Q: What is the target, and where does the binder sit?

A: It is Protein BUD31 homolog, a spliceosome component. The binder, a nanobody, is modelled against a patch of helices and adjoining loops.

Q: Here is the target: MPKVKRSRKPPPDGWELVEPTLDELDQKMREAETEPHEGKRKVESLWPIFRLHHQRSRYIFDLFYKRKAISRELYKYCIRGGYADKNLIAKWKKQGYENLCCLRCIQTRDTNFGTNCICRVPKGKLEVGRIIECTHCGCRGCSG

And the starting nanobody: EVQLVESGGGLVQAGGSLRLSCVASGIDLGNSLNAWYRQPPGNERDWVATIKDGYTIYADSVKGRFTVSRDNAKNTLYLQMNSLEPEDTATYYCWDYKNDIWGQGTLVTVSS

This is the structural model for those sequences.
Amino acid sequence: MPKVKRSRKPPPDGWELVEPTLDELDQKMREAETEPHEGKRKVESLWPIFRLHHQRSRYIFDLFYKRKAISRELYKYCIRGGYADKNLIAKWKKQGYENLCCLRCIQTRDTNFGTNCICRVPKGKLEVGRIIECTHCGCRGCSG
Amino acid sequence: EVQLVESGGGLVQAGGSLRLSCVASGIDLGNSLNAWYRQPPGNERDWVATIKDGYTIYADSVKGRFTVSRDNAKNTLYLQMNSLEPEDTATYYCWDYKNDIWGQGTLVTVSS
């Protein structure tokens, strides 16, 4: 049987504005989970999952915090429903983290030397021509 | 060239109506999320209304008086403003989420 969705309250005004995009990103995430990994490194198989999680959260962050184009009630509904990551969004509000690609890149317990992911190194502190690659999402840098 | 161009602003008496247009060039507004904002003189830009796929939401200050719509065949976003008040005086801007672009604005002045 499918899980019963929360039916005691209708979604807040404006849900129909954001739902199609959130559902599309969720569908793409599910497709990425089942996509063949032929010819790919093991870490690359997870990059789409991290990228889509970021995209989904960024959509809601941009609409609420940057543009004030949706209500606080709708924003909270998206957070409670798991459509956007409140912890990632909280980091985007802090100086230096405005473009953070994921929370794991700043979880130092996941590294041998207690350091952030290489994608957190500011471009000005990299050797000219150095190519970096985030192990989680494959980005080329996310420091702001 | 990618741009949004607002038009239809002007001077109108309180209680009057005005229809703003926002014509997009070089981009397609269809399936995007669009919004109207306004900047009263000497103040910050405020959100007015949002539209996507025929669904709309409005700021409380304009709900029931303003209607946002979009004509995809003309690639044009509209704002119908009724029962205008002096507090509605502002430069009105349209915005497109997909391309993150703004128009240059059209001034609406509501006299008492």
């Amino acid at each position: 049987m499918p899980k019963v969705k929360r039916s005691r309250k209708p979604p807040p005004d404006g849900w129909e504005l954001v739902e199609p995009t959130l559902d599309e990103l969720d569908q793409k995430m599910r497709e990425a989970e089942t996509e063949p990994h032929e010819g790919k490194r093991k870490v690359e198989s997870l990059w789409p999952i991290f990228r889509l999680h970021h995209q989904r959260s960024r959509y809601i962050f941009d609409l609420f915090y940057k543009r004030k184009a949706i209500s606080r009630e709708l924003y909270k509904y998206c957070i409670r429903g798991g459509y956007a990551d409140k912890n990632l969004i909280a980091k985007w509000k802090k100086q230096g983290y405005e473009n953070l690609c994921c929370l794991r890149c700043i979880q130092t317990r996941d590294t041998n030397f207690g350091t952030n992911c290489i994608c957190r190194v500011p471009k000005g502190k990299l050797e000219v021509g150095r190519i970096i690659e985030c192990t989680h999402c494959g980005c080329r840098g996310c420091s702001g | 060239e990618v741009q949004l161009v607002e038009s239809g602003g002007g001077l109108v008496q309180a209680g009057g109506s005005l229809r703003l247009s926002c014509v997009a060039s070089g981009i397609d507004l269809g399936n995007s999320l669009n919004a109207w904002y306004r900047q009263p003189p000497g103040n910050e830009r405020d959100w007015v209304a949002t539209i996507k796929d025929g669904y709309t939401i409005y700021a409380d200050s304009v709900k029931g008086r303003f209607t946002v719509s979009r004509d995809n065949a003309k690639n044009t976003l509209y704002l119908q403003m009724n029962s205008l008040e002096p507090e509605d005086t502002a430069t009105y801007y349209c915005w497109d989420y997909k391309n993150d672009i703004w128009g240059q604005g059209t001034l609406v002045t509501v006299s008492s």

How are substitutions in the nanobody judged?

A: Structures and binding outcomes alike come from computation, with nothing measured at the bench. Each variant is compared with the working design, the best so far. Numbering is sequential along each chain, not by an antibody scheme.

Q: What comes of tyrosine 55 to histidine with threonine 56 to alanine, in CDR2?

A: The pair is predicted to improve binding and is kept. His55 lies against target Glu16 and Leu17 as tyrosine did, while position 56 loses only a faint touch on target Asp13. These contacts don't explain the gain.

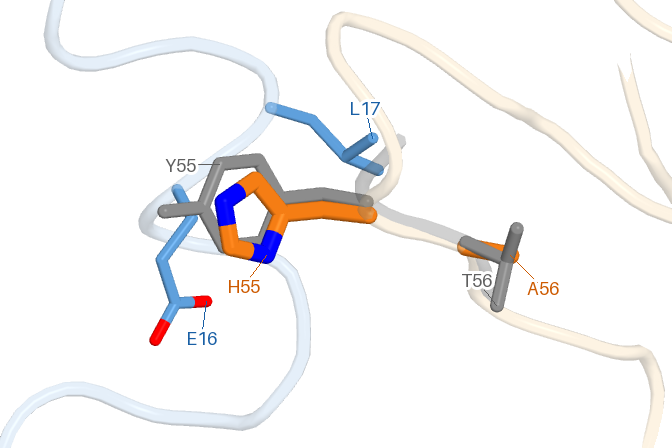
Tyrosine 55 to histidine and threonine 56 to alanine, old side chains gray and new orange, with target Glu16 and Leu17 in blue. These views use one predicted model apiece and draw its polar contacts as dashes; the text counts only contacts that most of the models share.

Q: And threonine 50 to aspartate, histidine 55 to tyrosine and tryptophan 95 to tyrosine?

A: They are expected to hurt badly and are dropped. The nanobody cannot be placed reliably. Thr50 had met target Leu17 and hydrogen-bonded to the Ala69 backbone, so burying a charge there may be costly, though shrinking Trp95 could also matter.

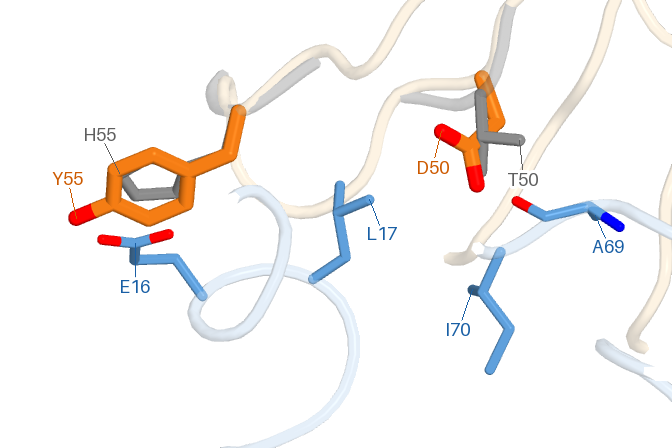
Histidine 55 to tyrosine and threonine 50 to aspartate, overlaid on the earlier pose, with target Glu16, Leu17 and Ala69.

Q: What about lysine 52 to arginine?

A: This is predicted to improve binding and joins the working design. In CDR2, lysine simply rested on target Leu17. Arginine keeps that contact, reaches target Pro20, and hydrogen-bonds to Thr21, Tyr59 and the Leu17 backbone. Its broad guanidinium group probably bridges partners that lysine's amine cannot span.

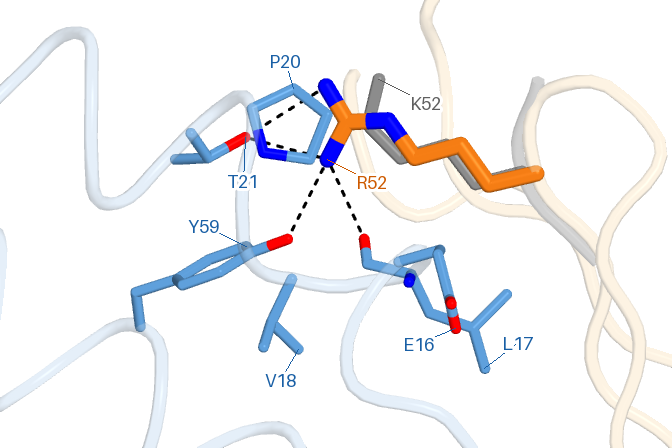
Lysine 52 to arginine, with target Leu17, Pro20, Thr21 and Tyr59.

Q: Isoleucine 51 to threonine, tyrosine 97 to histidine and asparagine 99 to tyrosine?

A: Together they are expected to help, and all carry forward. In CDR3, His97 keeps target Tyr59 but gives up Leu63, which binder Trp95 now contacts. Position 51 still only grazes the target and 99 has no lasting contact, so no single substitution earns the credit.

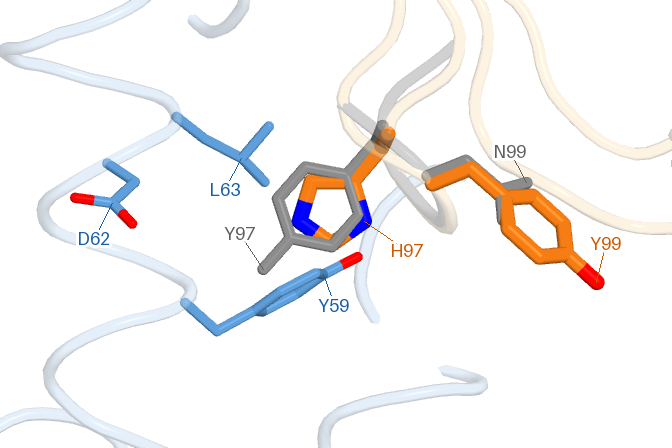
Tyrosine 97 to histidine and asparagine 99 to tyrosine, with target Tyr59, Asp62 and Leu63.

Q: How do isoleucine 57 to threonine and aspartate 100 to glutamate fare?

A: They are predicted to impair binding severely and are discarded. Position 57 loses target Asp13, Glu100 fails to keep the salt bridge to target Arg67, and binder Trp102 leaves that arginine too. The bridge may depend on length as well as charge.

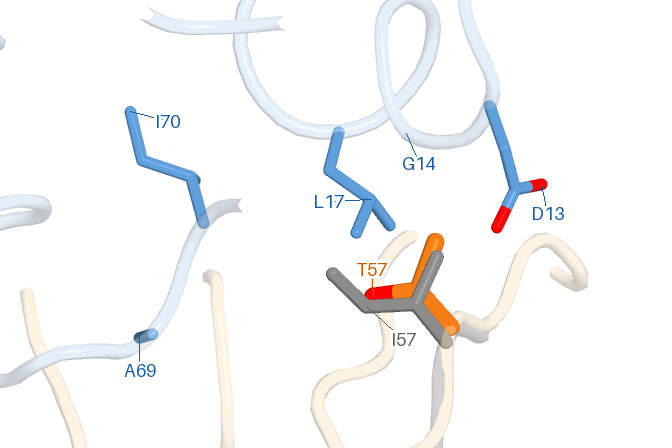
Isoleucine 57 to threonine, with target Asp13, Leu17 and Ile70.

Q: Threonine 51 to aspartate, arginine 52 to lysine and aspartate 53 to glutamate?

A: This variant is expected to hurt greatly, so the working design stands. Lys52 retains only packing against target Leu17, and position 53 loses a slight touch on target Pro20. The missing arginine hydrogen bonds are a likely cause.

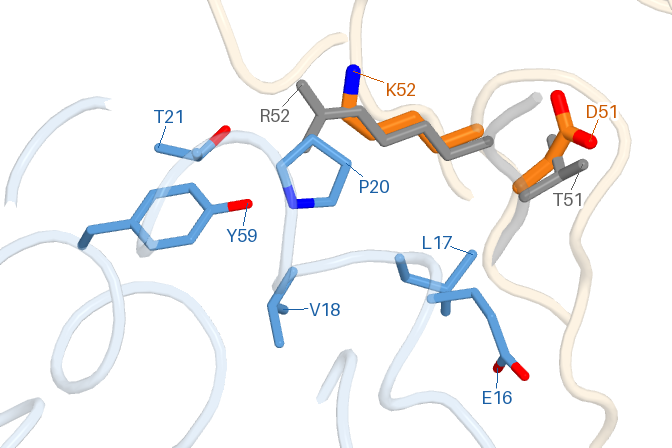
Arginine 52 to lysine and threonine 51 to aspartate, with target Leu17, Pro20, Thr21 and Tyr59.

Q: What does threonine 50 to isoleucine do alone?

A: It is predicted to impair binding, and threonine stays. Isoleucine touches target Leu17 and Ala69 but has no hydroxyl to bond with the Ala69 backbone, and binder Leu33 and Trp95 lose target Leu63. A new bond from binder Trp47 to the target's Lys68 backbone apparently cannot compensate.

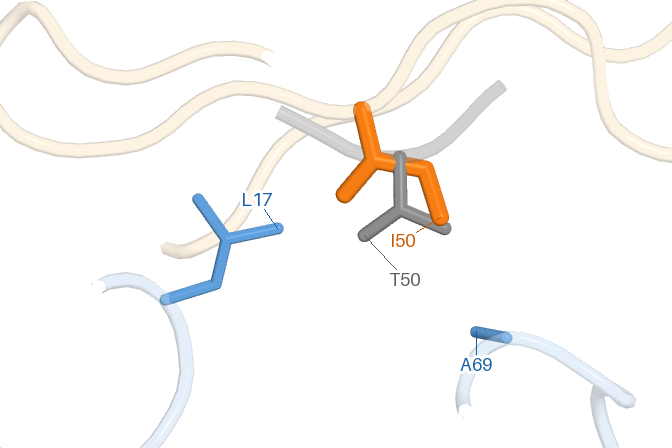
Threonine 50 to isoleucine, with target Leu17 and Ala69.

Q: Leucine 33 to isoleucine, arginine 52 to lysine and aspartate 100 to asparagine?

A: These are expected to hurt badly and are set aside. No dependable pose emerges. Packing on target Leu17 and Leu63, the arginine's hydrogen bonds and the salt bridge to target Arg67 are all at risk, so blame cannot be assigned.

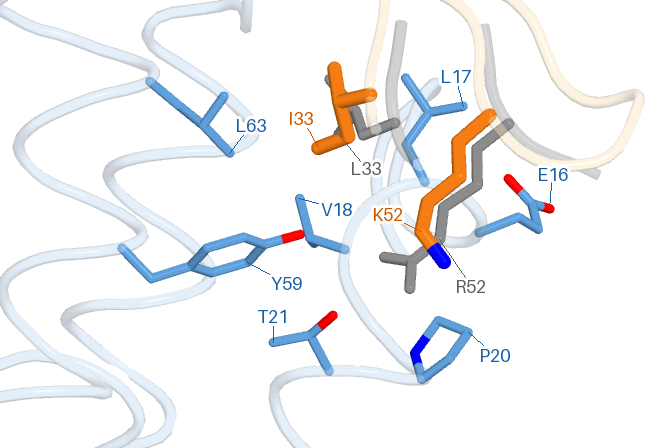
Arginine 52 to lysine and leucine 33 to isoleucine, with target Leu17, Tyr59 and Leu63.

Q: And alanine 56 to leucine with isoleucine 57 to valine?

A: The pair is predicted to impair binding and is not kept. Leu56 has no stable contact, and Val57 holds target Leu17 but loses Asp13, perhaps because it is too short.

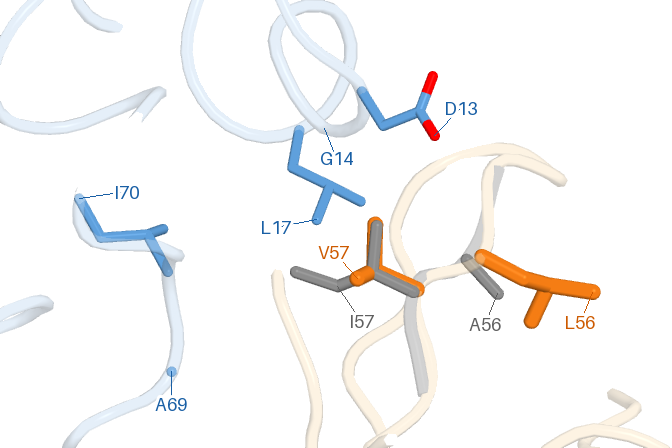
Isoleucine 57 to valine and alanine 56 to leucine, with target Asp13, Leu17 and Ile70.

Q: Histidine 97 to isoleucine?

A: Predicted binding is about the same, so histidine remains. Isoleucine keeps target Tyr59 and adds Leu63, while binder Trp95 loses Leu63, plausibly an even trade of nonpolar contact.

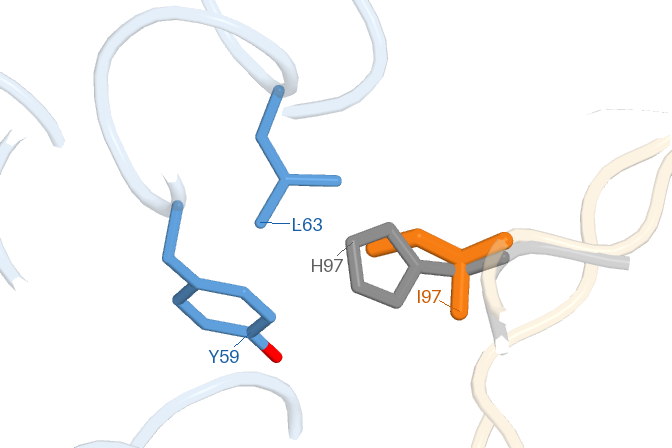
Histidine 97 to isoleucine, with target Tyr59 and Leu63.

Q: What about leucine 33 to lysine, threonine 50 to valine and arginine 52 to lysine?

A: They are predicted to impair binding sharply and are dropped. The binder's placement becomes uncertain. Putting a charge against target Leu17 and Leu63 could contribute, as could removing the hydroxyl and guanidinium that bonded to the target's backbone.

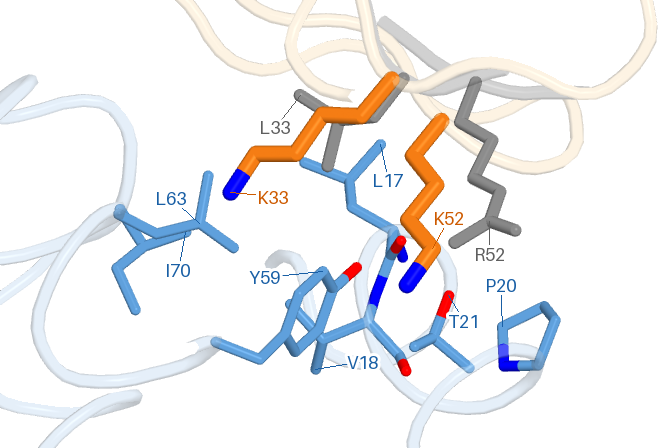
Arginine 52 to lysine and leucine 33 to lysine, overlaid on the earlier pose, with target Leu17, Tyr59 and Leu63.

Q: Glycine 30 to lysine, glycine 54 to glutamate and isoleucine 57 to leucine?

A: Little change in binding is expected, and the working design stays. Positions 30 and 54 make no lasting contact before or after. Leu57 preserves target Asp13 and Leu17 and adds Ile70, suggesting that a similarly sized aliphatic side chain serves equally well.

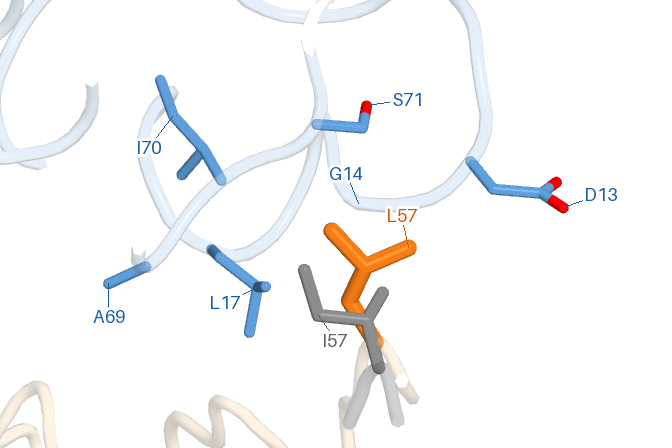
Isoleucine 57 to leucine, with target Asp13, Leu17 and Ile70.

Q: And isoleucine 57 to phenylalanine?

A: That is expected to hurt, so isoleucine is retained. The ring adds target Gly14 and Ser71, but binder Thr50 loses its bond to target Ala69, and binder Trp95 loses target Leu63. The extra bulk may nudge the interface out of register.

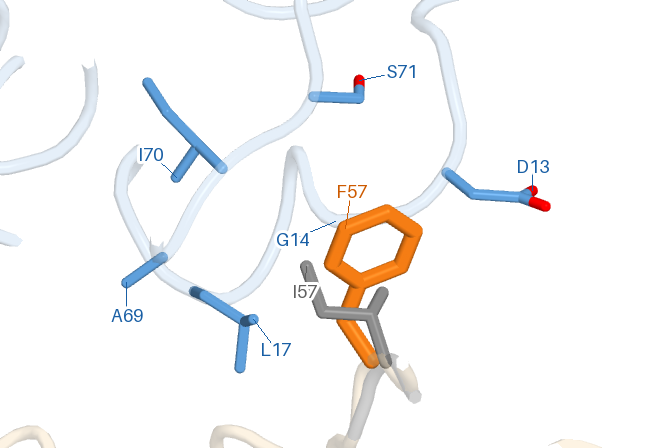
Isoleucine 57 to phenylalanine, with target Asp13, Gly14, Leu17 and Ser71.

Q: Threonine 51 to tryptophan with tryptophan 95 to aspartate?

A: The variant is predicted to impair binding and is left behind. Position 51 still just brushes target Leu17. Asp95 trades packing on target Leu63 and Arg67 for a salt bridge to Arg67. That arginine gains bonds to the binder's backbone at 97 and 99 but loses binder Asp100 and Trp102, seemingly a poor exchange.

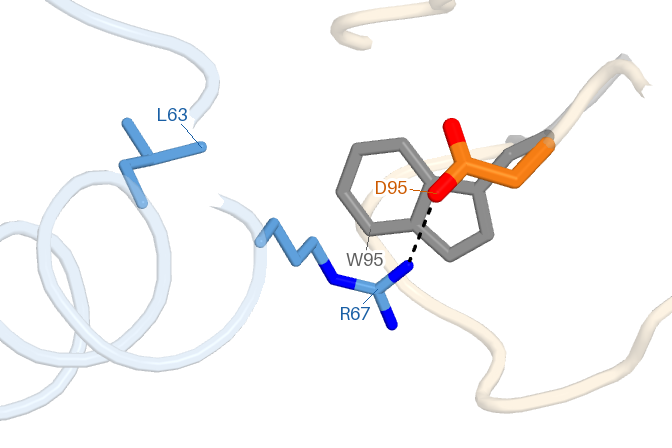
Tryptophan 95 to aspartate, with target Leu63 and Arg67.

Q: How does leucine 33 to tyrosine fare?

A: By itself it is expected to hurt greatly, and leucine stays. No reliable pose remains to inspect, but this CDR1 position sat against target Leu17 and Leu63, where a large ring with a polar tip probably doesn't fit.

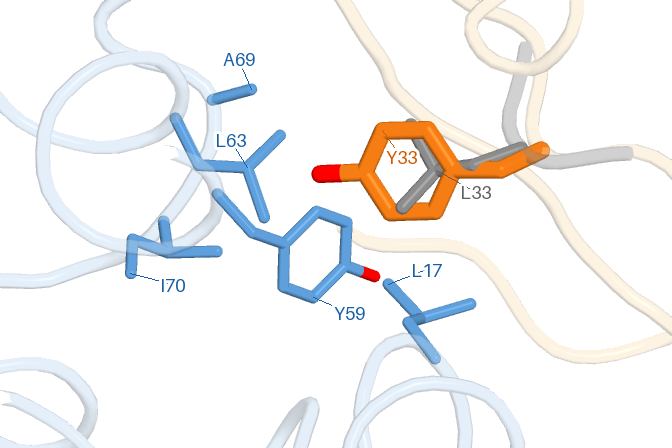
Leucine 33 to tyrosine, with target Leu17, Tyr59 and Leu63.

Q: Threonine 51 to tryptophan with arginine 52 to tyrosine?

A: These are predicted to impair binding heavily and are rejected. Trp51 hardly meets the target. Tyr52 still covers target Leu17 and Pro20 but makes none of arginine's hydrogen bonds, suggesting that packing alone is insufficient here.

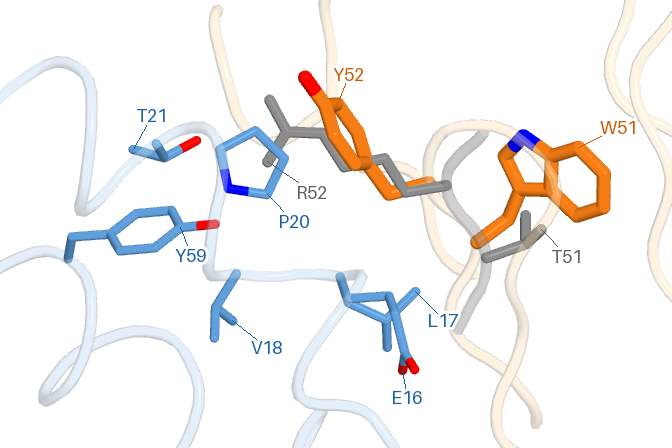
Arginine 52 to tyrosine and threonine 51 to tryptophan, with target Leu17, Pro20, Thr21 and Tyr59.

Q: Aspartate 53 to asparagine?

A: It is expected neither to help nor to hurt, so aspartate remains. Either residue only skims target Pro20, and the charge seems unimportant.

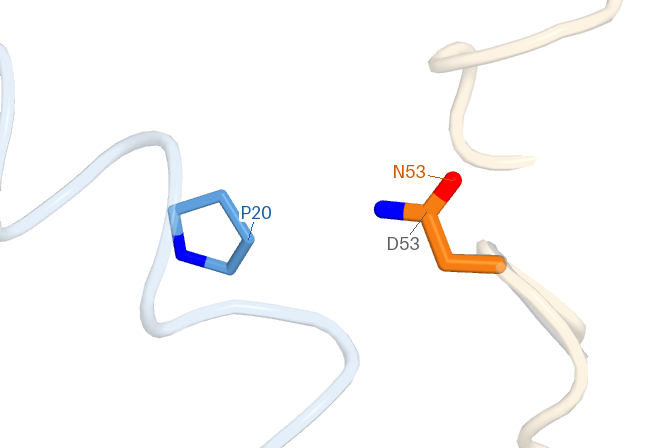
Aspartate 53 to asparagine, with target Pro20.

Q: Which design comes out best?

A: The working design with Thr51, Arg52, His55, Ala56, His97 and Tyr99. It is predicted to bind far better than the start, with moderate confidence in the modelled interface.

Its sequence is: EVQLVESGGGLVQAGGSLRLSCVASGIDLGNSLNAWYRQPPGNERDWVATTRDGHAIYADSVKGRFTVSRDNAKNTLYLQMNSLEPEDTATYYCWDHKYDIWGQGTLVTVSS

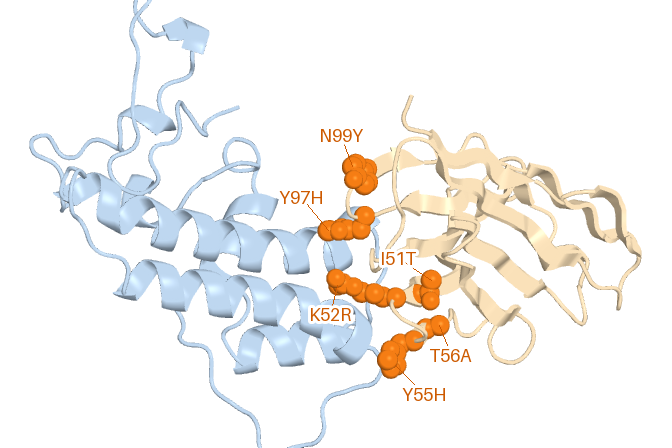
The final complex, target pale blue and binder pale orange, with side chains that differ from the start as orange spheres.

Q: So what does this target want from a binder?

A: The predictions favor snug nonpolar packing bordered by well-placed hydrogen bonds. Leucine at binder position 33 covers target Leu17 and Leu63, and isoleucine or leucine at 57 spans target Asp13 and Leu17. Arginine at 52, the only substitution predicted to help in isolation, bonds to target Thr21, Tyr59 and the Leu17 backbone. Threonine at 50 offers a small polar side chain to the target's Ala69 backbone.

They also favor surrounding target Arg67 with the binder's aromatic Tyr37, Trp95 and Trp102, plus a salt bridge from Asp100, although no variant tests these individually. Binder positions 30, 53, 54 and 97 appear more tolerant.

The predictions argue against aromatic bulk at 33 or 57 and against giving up the hydrogen bonds at 50 or 52. Less certainly, since those substitutions came in groups, they disfavor a charge at 33 or 50, a shorter side chain at 57, and replacing Trp95 or Asp100.